Client: What are we starting from?

Consultant: A 93-residue minibinder against a DUF4145 domain-containing protein from Gammaproteobacteria.

Target: MDIEKQLDIELKVWEEAISKASDSIYGILISHLYLEYLLDRYLKVKLPKDAGLLGGSGLSFNNKLMLVKSFGEIDDQLADSLLKLNEIRNDCAHIFRHQISKMAVEKYGRTLGKNYKSIIQSSPDTGAHGIAPITWVVCGKMLRLVLTTEGYK

Starting binder: DDERWLRRFRDLARRGDSEALIEAIEEYVRENGARGLLDPLLEIVEQIERDGDLETALHILFILRASVSPDDPAAGRLVDRIPEVAERILEAS

Predicted structure:
Amino acid sequence: MDIEKQLDIELKVWEEAISKASDSIYGILISHLYLEYLLDRYLKVKLPKDAGLLGGSGLSFNNKLMLVKSFGEIDDQLADSLLKLNEIRNDCAHIFRHQISKMAVEKYGRTLGKNYKSIIQSSPDTGAHGIAPITWVVCGKMLRLVLTTEGYK
Amino acid sequence: DDERWLRRFRDLARRGDSEALIEAIEEYVRENGARGLLDPLLEIVEQIERDGDLETALHILFILRASVSPDDPAAGRLVDRIPEVAERILEAS
Repeated sequence: MDIEKQLDIELKVWEEAISKASDSIYGILISHLYLEYLLDRYLKVKLPKDAGLLGGSGLSFNNKLMLVKSFGEIDDQLADSLLKLNEIRNDCAHIFRHQISKMAVEKYGRTLGKNYKSIIQSSPDTGAHGIAPITWVVCGKMLRLVLTTEGYK
Repeated sequence: DDERWLRRFRDLARRGDSEALIEAIEEYVRENGARGLLDPLLEIVEQIERDGDLETALHILFILRASVSPDDPAAGRLVDRIPEVAERILEAS
């Protein structure tokens, strides 16, 4: 099972999901659903079969993330990235015509450490504050964690 | 056995038990792949969309899309459906 080949295949699923995104809000909302799907996949592997079936009660994104963190396998930076994305998504869902501030994007990007520096260097000035390049790295990292947990090598 | 799985999916969809439905579909696909029940699963997705549960519909499409090779002719059907449901989520919000 080749993790790099599968990662490339499945990251395209996210790209397809946001392919018609006309603005950052659309991209955020759909990316949040994709990342929640990945959290669910991780938990499906780690939890006993019946524990993941909590009577259809549905855990929030944040509750799923906290549960994933409890296993100690997720990198702290990635966990912070997911938390920041969840905050941005919640703001977009609750505020009519919400505009995502440059500061919010900066805080989100900085959770990636060195990867954010690379994003800034490849997209000088205006490109560095774009949500899509940051989210691409977040999705890739989360997908890699999931595939590793599922036994890809 | 596919018939038993399909009856379970339809029962869960009818009850509106979205979390249980997602878990059942994921279990089936993990054990069998999506190909054996792809057409009836897509019919269930369409019904869930008509019922207004667009997030569940999209989640199921993610499961199905991830289980199908890019070279599989069925991949094209899923590639078209995913952005359609995603757009409807935005229209509903």

Every structure and binding outcome here is a prediction from modelled interfaces, not a measurement.

Client: How does the binder sit?

Consultant: Mostly on its helices 4 and 5. On helix 4, F62 lies against target V13, A17, Y34 and Y37, and R65 pairs with target E16. Helix 5 runs across target K20, Y26, L29 and I30, while E27 on helix 2 pairs with target K49. This design is our reference until a variant outranks it.

Client: Take A66Y. That helix 4 alanine only grazes target Q6, E10, Y37 and R41.

Consultant: The variant is far less likely to bind, by the model, and has no reliable pose. There may be too little room for an aromatic ring.

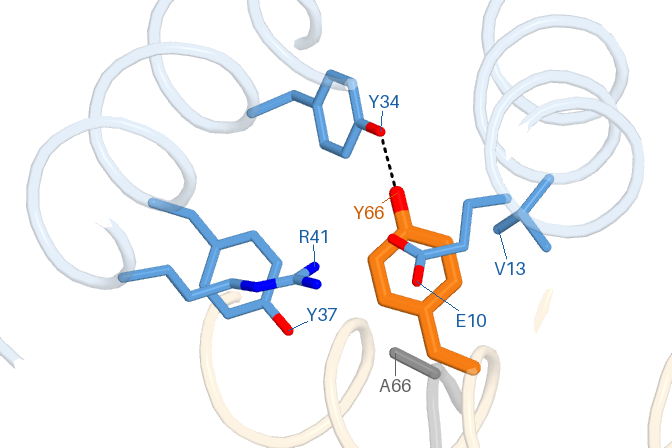
A66Y near target E10, Y37 and R41, with the old side chain gray, the new one orange and target residues blue. Each close-up shows one of several predicted models, with close polar atoms joined by dashes; only those that persist from model to model count as bonds in the text.

Client: And E87W, on helix 5, where the glutamate rests against target K20?

Consultant: Computed binding goes down sharply, with no convincing placement of the binder. Tryptophan's bulk is a plausible cause.

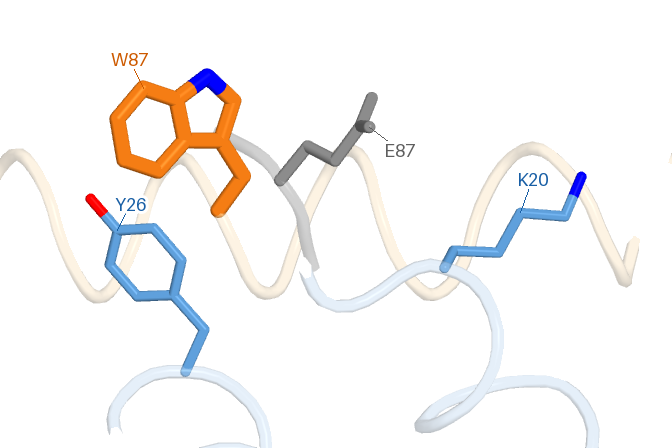
E87W with target K20 and Y26.

Client: R65Y replaces the arginine that touches target V13 and forms a salt bridge with E16.

Consultant: The calculation strongly disfavors it, and the pose becomes uncertain. Tyrosine cannot form that bridge, and its rigid ring may fit poorly where a flexible chain lay.

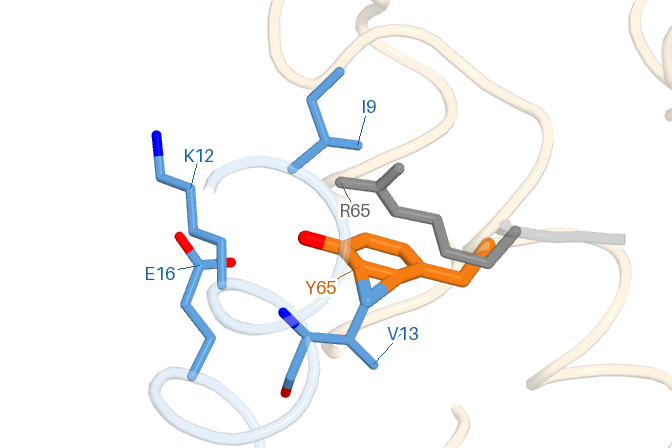
R65Y beside target V13 and E16.

Client: What about A66R, back at that lightly touching alanine?

Consultant: It is predicted to bind more weakly. The arginine makes a salt bridge with target E10 and a hydrogen bond to Y37, but also presses against the positively charged R41. Repulsion or crowding probably outweighs the gains.

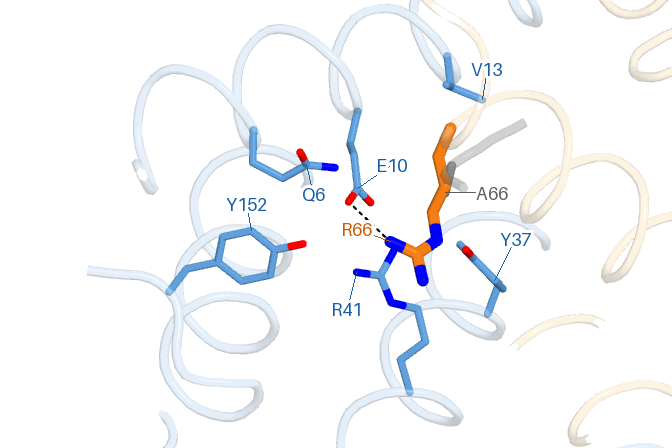
A66R among target E10, Y37 and R41.

Client: E55D shortens a helix 4 glutamate that leans on target L33.

Consultant: That is computed to be very unfavorable, leaving no trustworthy pose. Aspartate keeps the charge, so its shorter reach or poorer helix-forming tendency may be responsible.

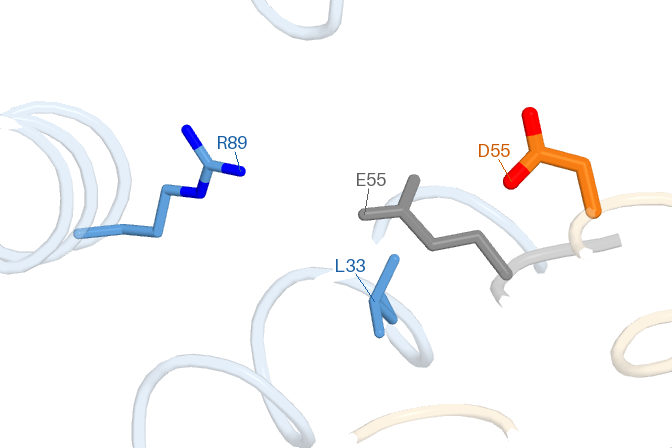
E55D near target L33 and R89.

Client: How about P83L? The proline, in helix 5, contacts target K20.

Consultant: This variant is predicted to bind much more tightly and becomes the reference. Leucine reaches target A17 and I30 as well as K20, probably filling a nonpolar patch that proline leaves open. The binder also shifts: its L58 meets target L33, and its V79 and D80 engage K20, the latter through a salt bridge. Meanwhile, binder E55, F62 and P70 lose their packing on target L33, A17 and I9, respectively.

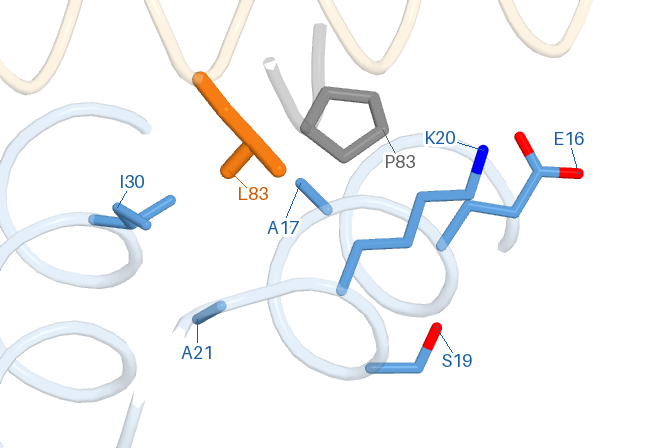
P83L with target A17, K20 and I30.

Client: With L83 in place, what does R65D do? The arginine still meets target V13 and E16.

Consultant: Computed binding falls steeply. Aspartate keeps the V13 contact but loses the salt bridge, and may repel E16. The pose moves, bringing binder A66 onto target Q6 and E10 and binder P70 onto I9, while binder H59 leaves target D40.

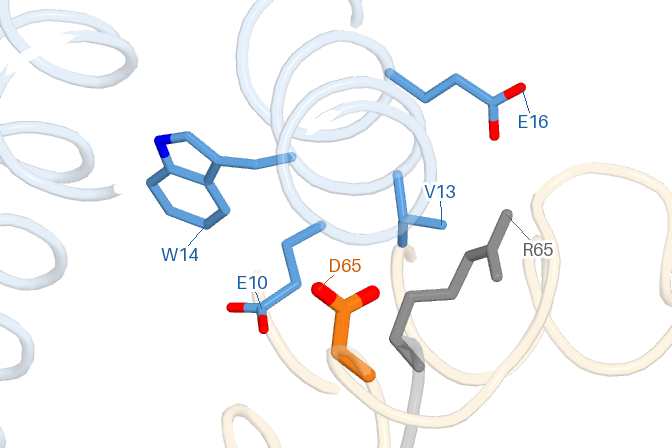
R65D beside target V13 and E16.

Client: L83Q changes the leucine lying against target A17, K20 and I30.

Consultant: It is strongly disfavored by the calculation. Glutamine keeps K20 and hydrogen-bonds to the backbone of A17, but loses the packing on A17 and I30. In this background, the polar bond apparently fails to repay that loss.

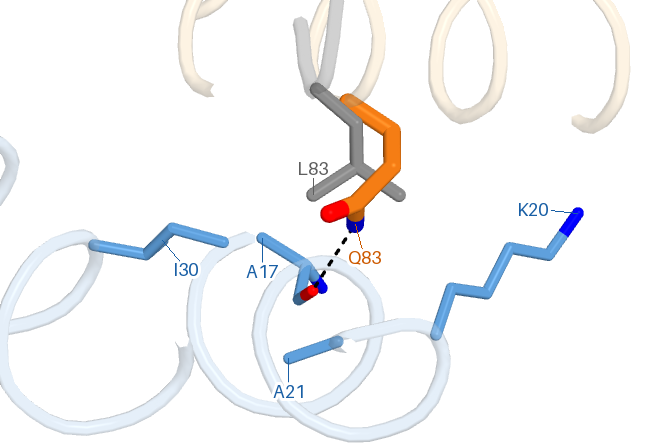
L83Q with target A17, K20 and I30.

Client: And E23Q? In the reference, this helix 2 glutamate pairs with target K49.

Consultant: The variant is less likely to bind, by the model. Glutamine loses the salt bridge and merely brushes target K44. Since the side chains are similar in size, the negative charge seems to be what matters.

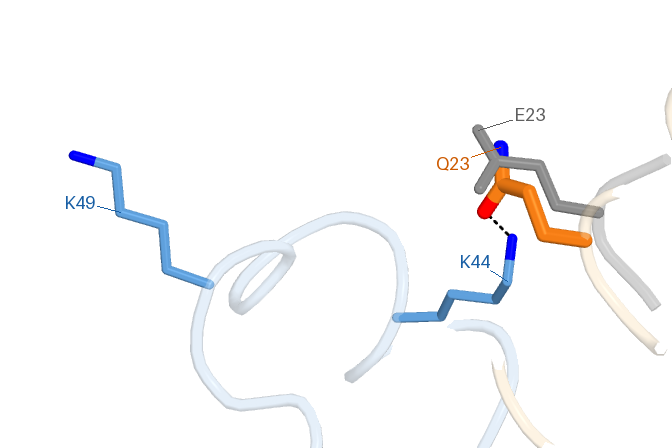
E23Q near target K44 and K49.

Client: S93L alters the binder's terminal serine, which hardly reaches target R89.

Consultant: Computed binding is essentially unchanged, so the reference stands. Leucine makes just as little contact, which suggests that nonpolar bulk has little to cover there.

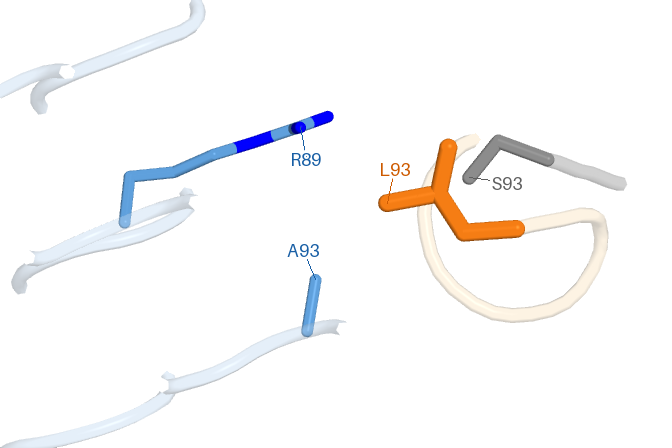
S93L near target R89 and A93.

Client: Consider E23R/L83F/A86L/I89T. Binder E23 pairs with target K49. On helix 5, L83 covers target A17, K20 and I30, A86 skims I30 and L33, and I89 rests on L33.

Consultant: The set is computed to be highly unfavorable, with no dependable pose. Reversing a charge beside a target lysine could hurt, as could crowding helix 5 or trimming its nonpolar contact. No one substitution can be blamed.

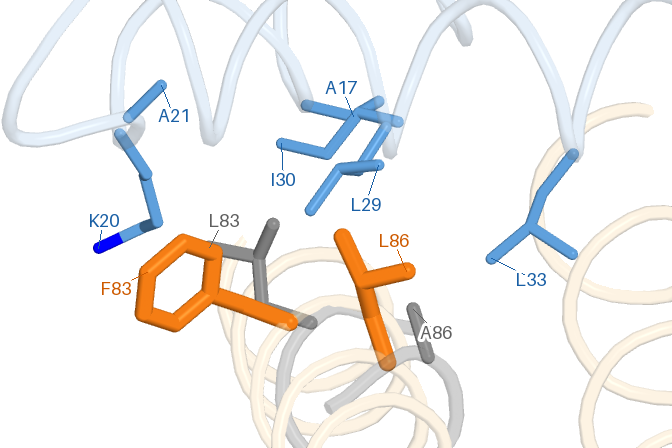
L83F and A86L with target A17, K20, I30 and L33.

Client: What of H59L/R65D/A66L/G76E? Binder H59 lies on target Y37 and D40, and R65 on V13 and E16. A66 grazes target I9, E10 and V13, and G76, on helix 5, grazes K20.

Consultant: It is predicted to bind far more weakly, and no clear pose emerges. R65D is strongly disfavored alone and might suffice, so we learn little about the others.

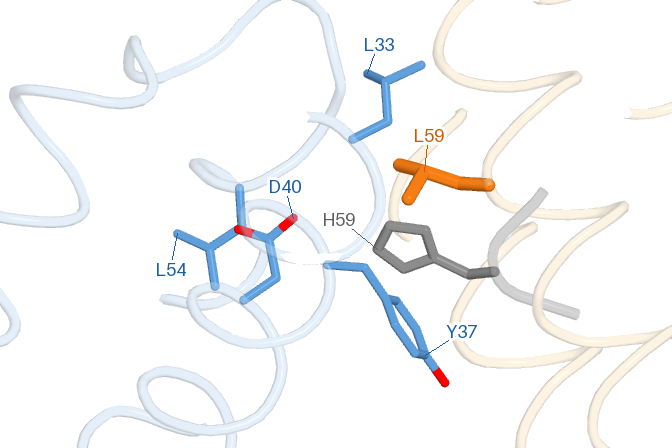
H59L near target Y37 and D40.

Client: In E19N/E26G/F62Q/P70W, binder E19 hydrogen-bonds to the backbone of target G52 and L53, and E26 pairs with K44. F62 sits against target Y34 and Y37, while the loop residue P70 scarcely meets E16.

Consultant: The model makes this variant much less likely to bind and cannot place it with confidence. Removing the central aromatic ring is one suspect, and putting glycine into helix 2 is another, but their effects cannot be separated.

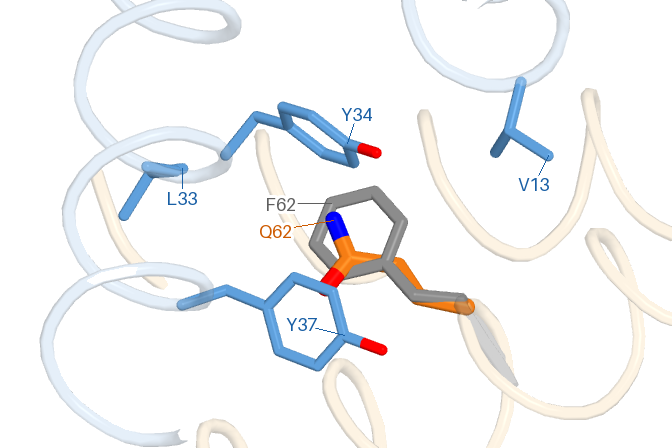
F62Q with target V13, L33, Y34 and Y37, the variant overlaid on the earlier design's pose.

Client: And E19V alone, at that helix 2 glutamate bonded to the backbone of target G52 and L53?

Consultant: Computed binding goes up, and the reference now carries V19 and L83. Valine gives up the hydrogen bonding and only brushes target G52, while binder H59 loses target D40. These contacts do not explain the gain.

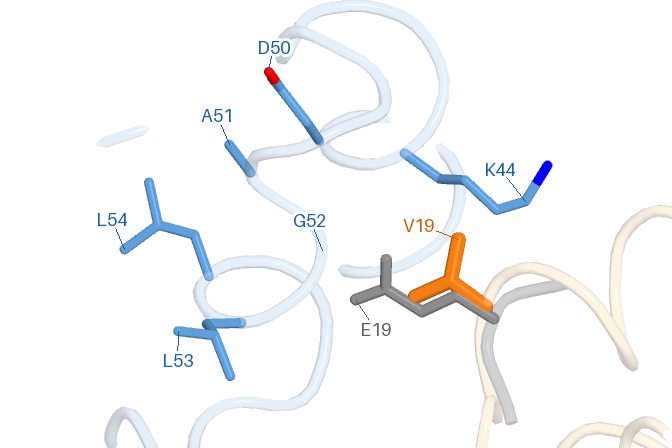
E19V near target K44, G52, L53 and L54.

Client: What happens with E26Y/R65M/E87S/S93T? Binder E26 pairs with target K44 but is close to the like-charged E150. R65 meets target V13 and E16, while E87 and S93 lightly touch target Y26 and R89, respectively.

Consultant: The calculation rates it about level with the reference, which we keep. The tyrosine lies against target K44, the methionine against V13, W14 and Y34, and neither serine nor threonine holds a steady contact. Binder H59 regains target D40, and F62 trades V13 for W14 and L33. Binder V79 and L83 lose target K20 and A17, respectively. New packing may offset the missing salt bridges, so the pairing with E16 appears replaceable in this combination.

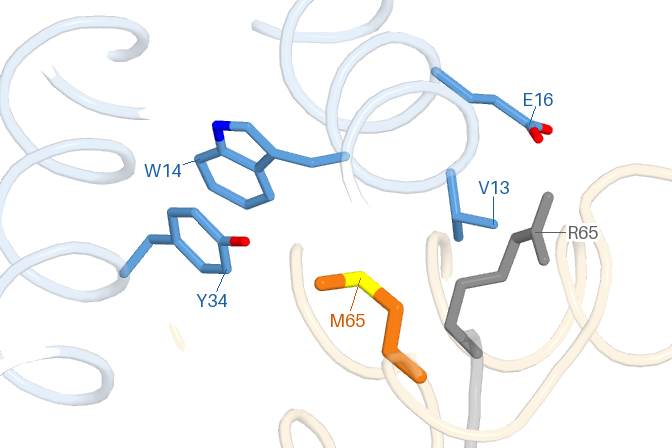
R65M among target V13, W14, E16 and Y34.

Client: G76D adds an acid where the glycine just reaches target K20.

Consultant: Predicted binding stays about the same, and the substitution is not kept. Aspartate does form a salt bridge with K20, but binder D80 already pairs with that lysine, so another partner may add little.

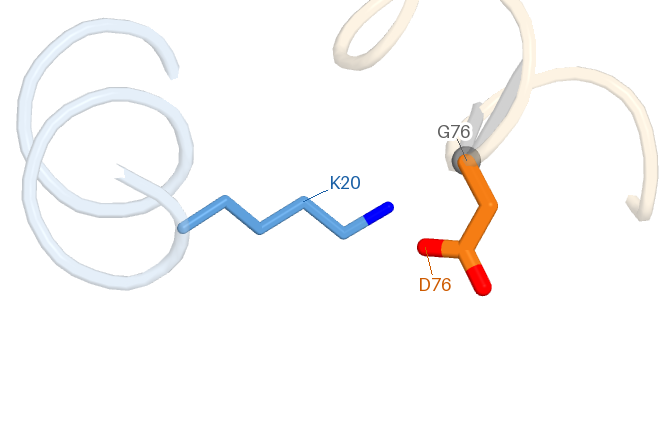
G76D beside target K20.

Client: What about E23D/E55K/L83Q/S93Q? Binder E23 pairs with target K49, and E55 sits near the like-charged E36. L83 covers target A17, K20 and I30, and S93 barely meets R89.

Consultant: This variant is predicted to bind more tightly and becomes the reference. Binder D23 bridges to target K44 and K49, and K55 forms a salt bridge with target E36. Binder Q83 touches target K20 and bonds to the A17 backbone, while Q93 hydrogen-bonds to R89. Binder I89 gains target L33, though binder D80 loses its bridge to K20. Better charge matching is a plausible reason, but no single substitution earns the credit. Since L83Q alone is strongly disfavored, the others may compensate for it or change its setting.

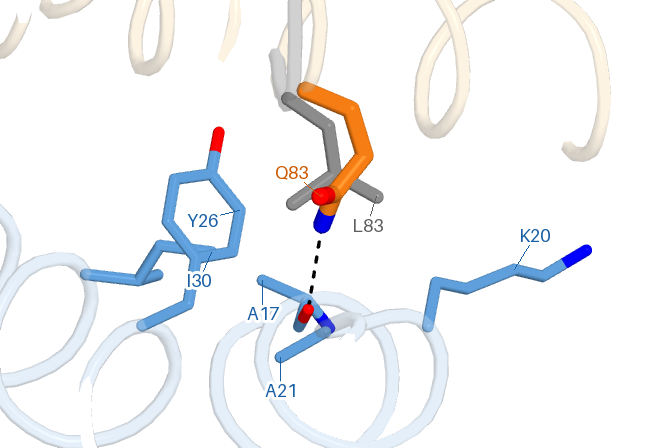
L83Q with target A17, K20, Y26 and I30.

Client: Which design comes out best overall?

Consultant: That one, which differs from the start by E19V/E23D/E55K/P83Q/S93Q. It is predicted to bind much more tightly than the starting design, and its interface is modelled with confidence.

Final binder: DDERWLRRFRDLARRGDSVALIDAIEEYVRENGARGLLDPLLEIVEQIERDGDLKTALHILFILRASVSPDDPAAGRLVDRIQEVAERILEAQ

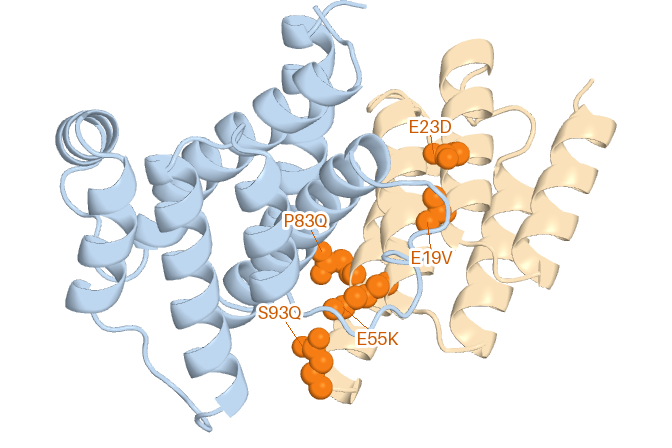
The final complex, with the target pale blue, the binder pale orange and side chains that differ from the start as orange spheres.

Client: So what does this target want from a binder?

Consultant: The predictions favor a nonpolar center with matched charges around it. In the best design, binder F62 covers target V13, Y34 and Y37, with H59 also on Y37. Binder L58, I89 and L90 gather on target L33, and L90 extends to Y26 and L29. These contacts suggest keeping an aromatic ring at 62 and aliphatic chains at 58, 89 and 90, though none is tested alone. At binder position 83, leucine has the clearest support, with glutamine favored only in combination. At 19, valine is preferred to glutamate and ends up against target K44 and L54.

Around that center, the calculation favors an acid at binder position 23 for target K44 and K49. Position 65 suits a long, flexible chain over target V13: arginine to pair with E16, or possibly methionine. Lysine at 55 facing target E36 and glutamine at 93 facing R89 are supported only as part of a set.

The predictions argue against tyrosine or arginine at binder position 66, tryptophan at 87, tyrosine or aspartate at 65, aspartate at 55, and removing the charge at 23. They also caution against trusting a new salt bridge by itself, since neither A66R nor G76D raises computed binding.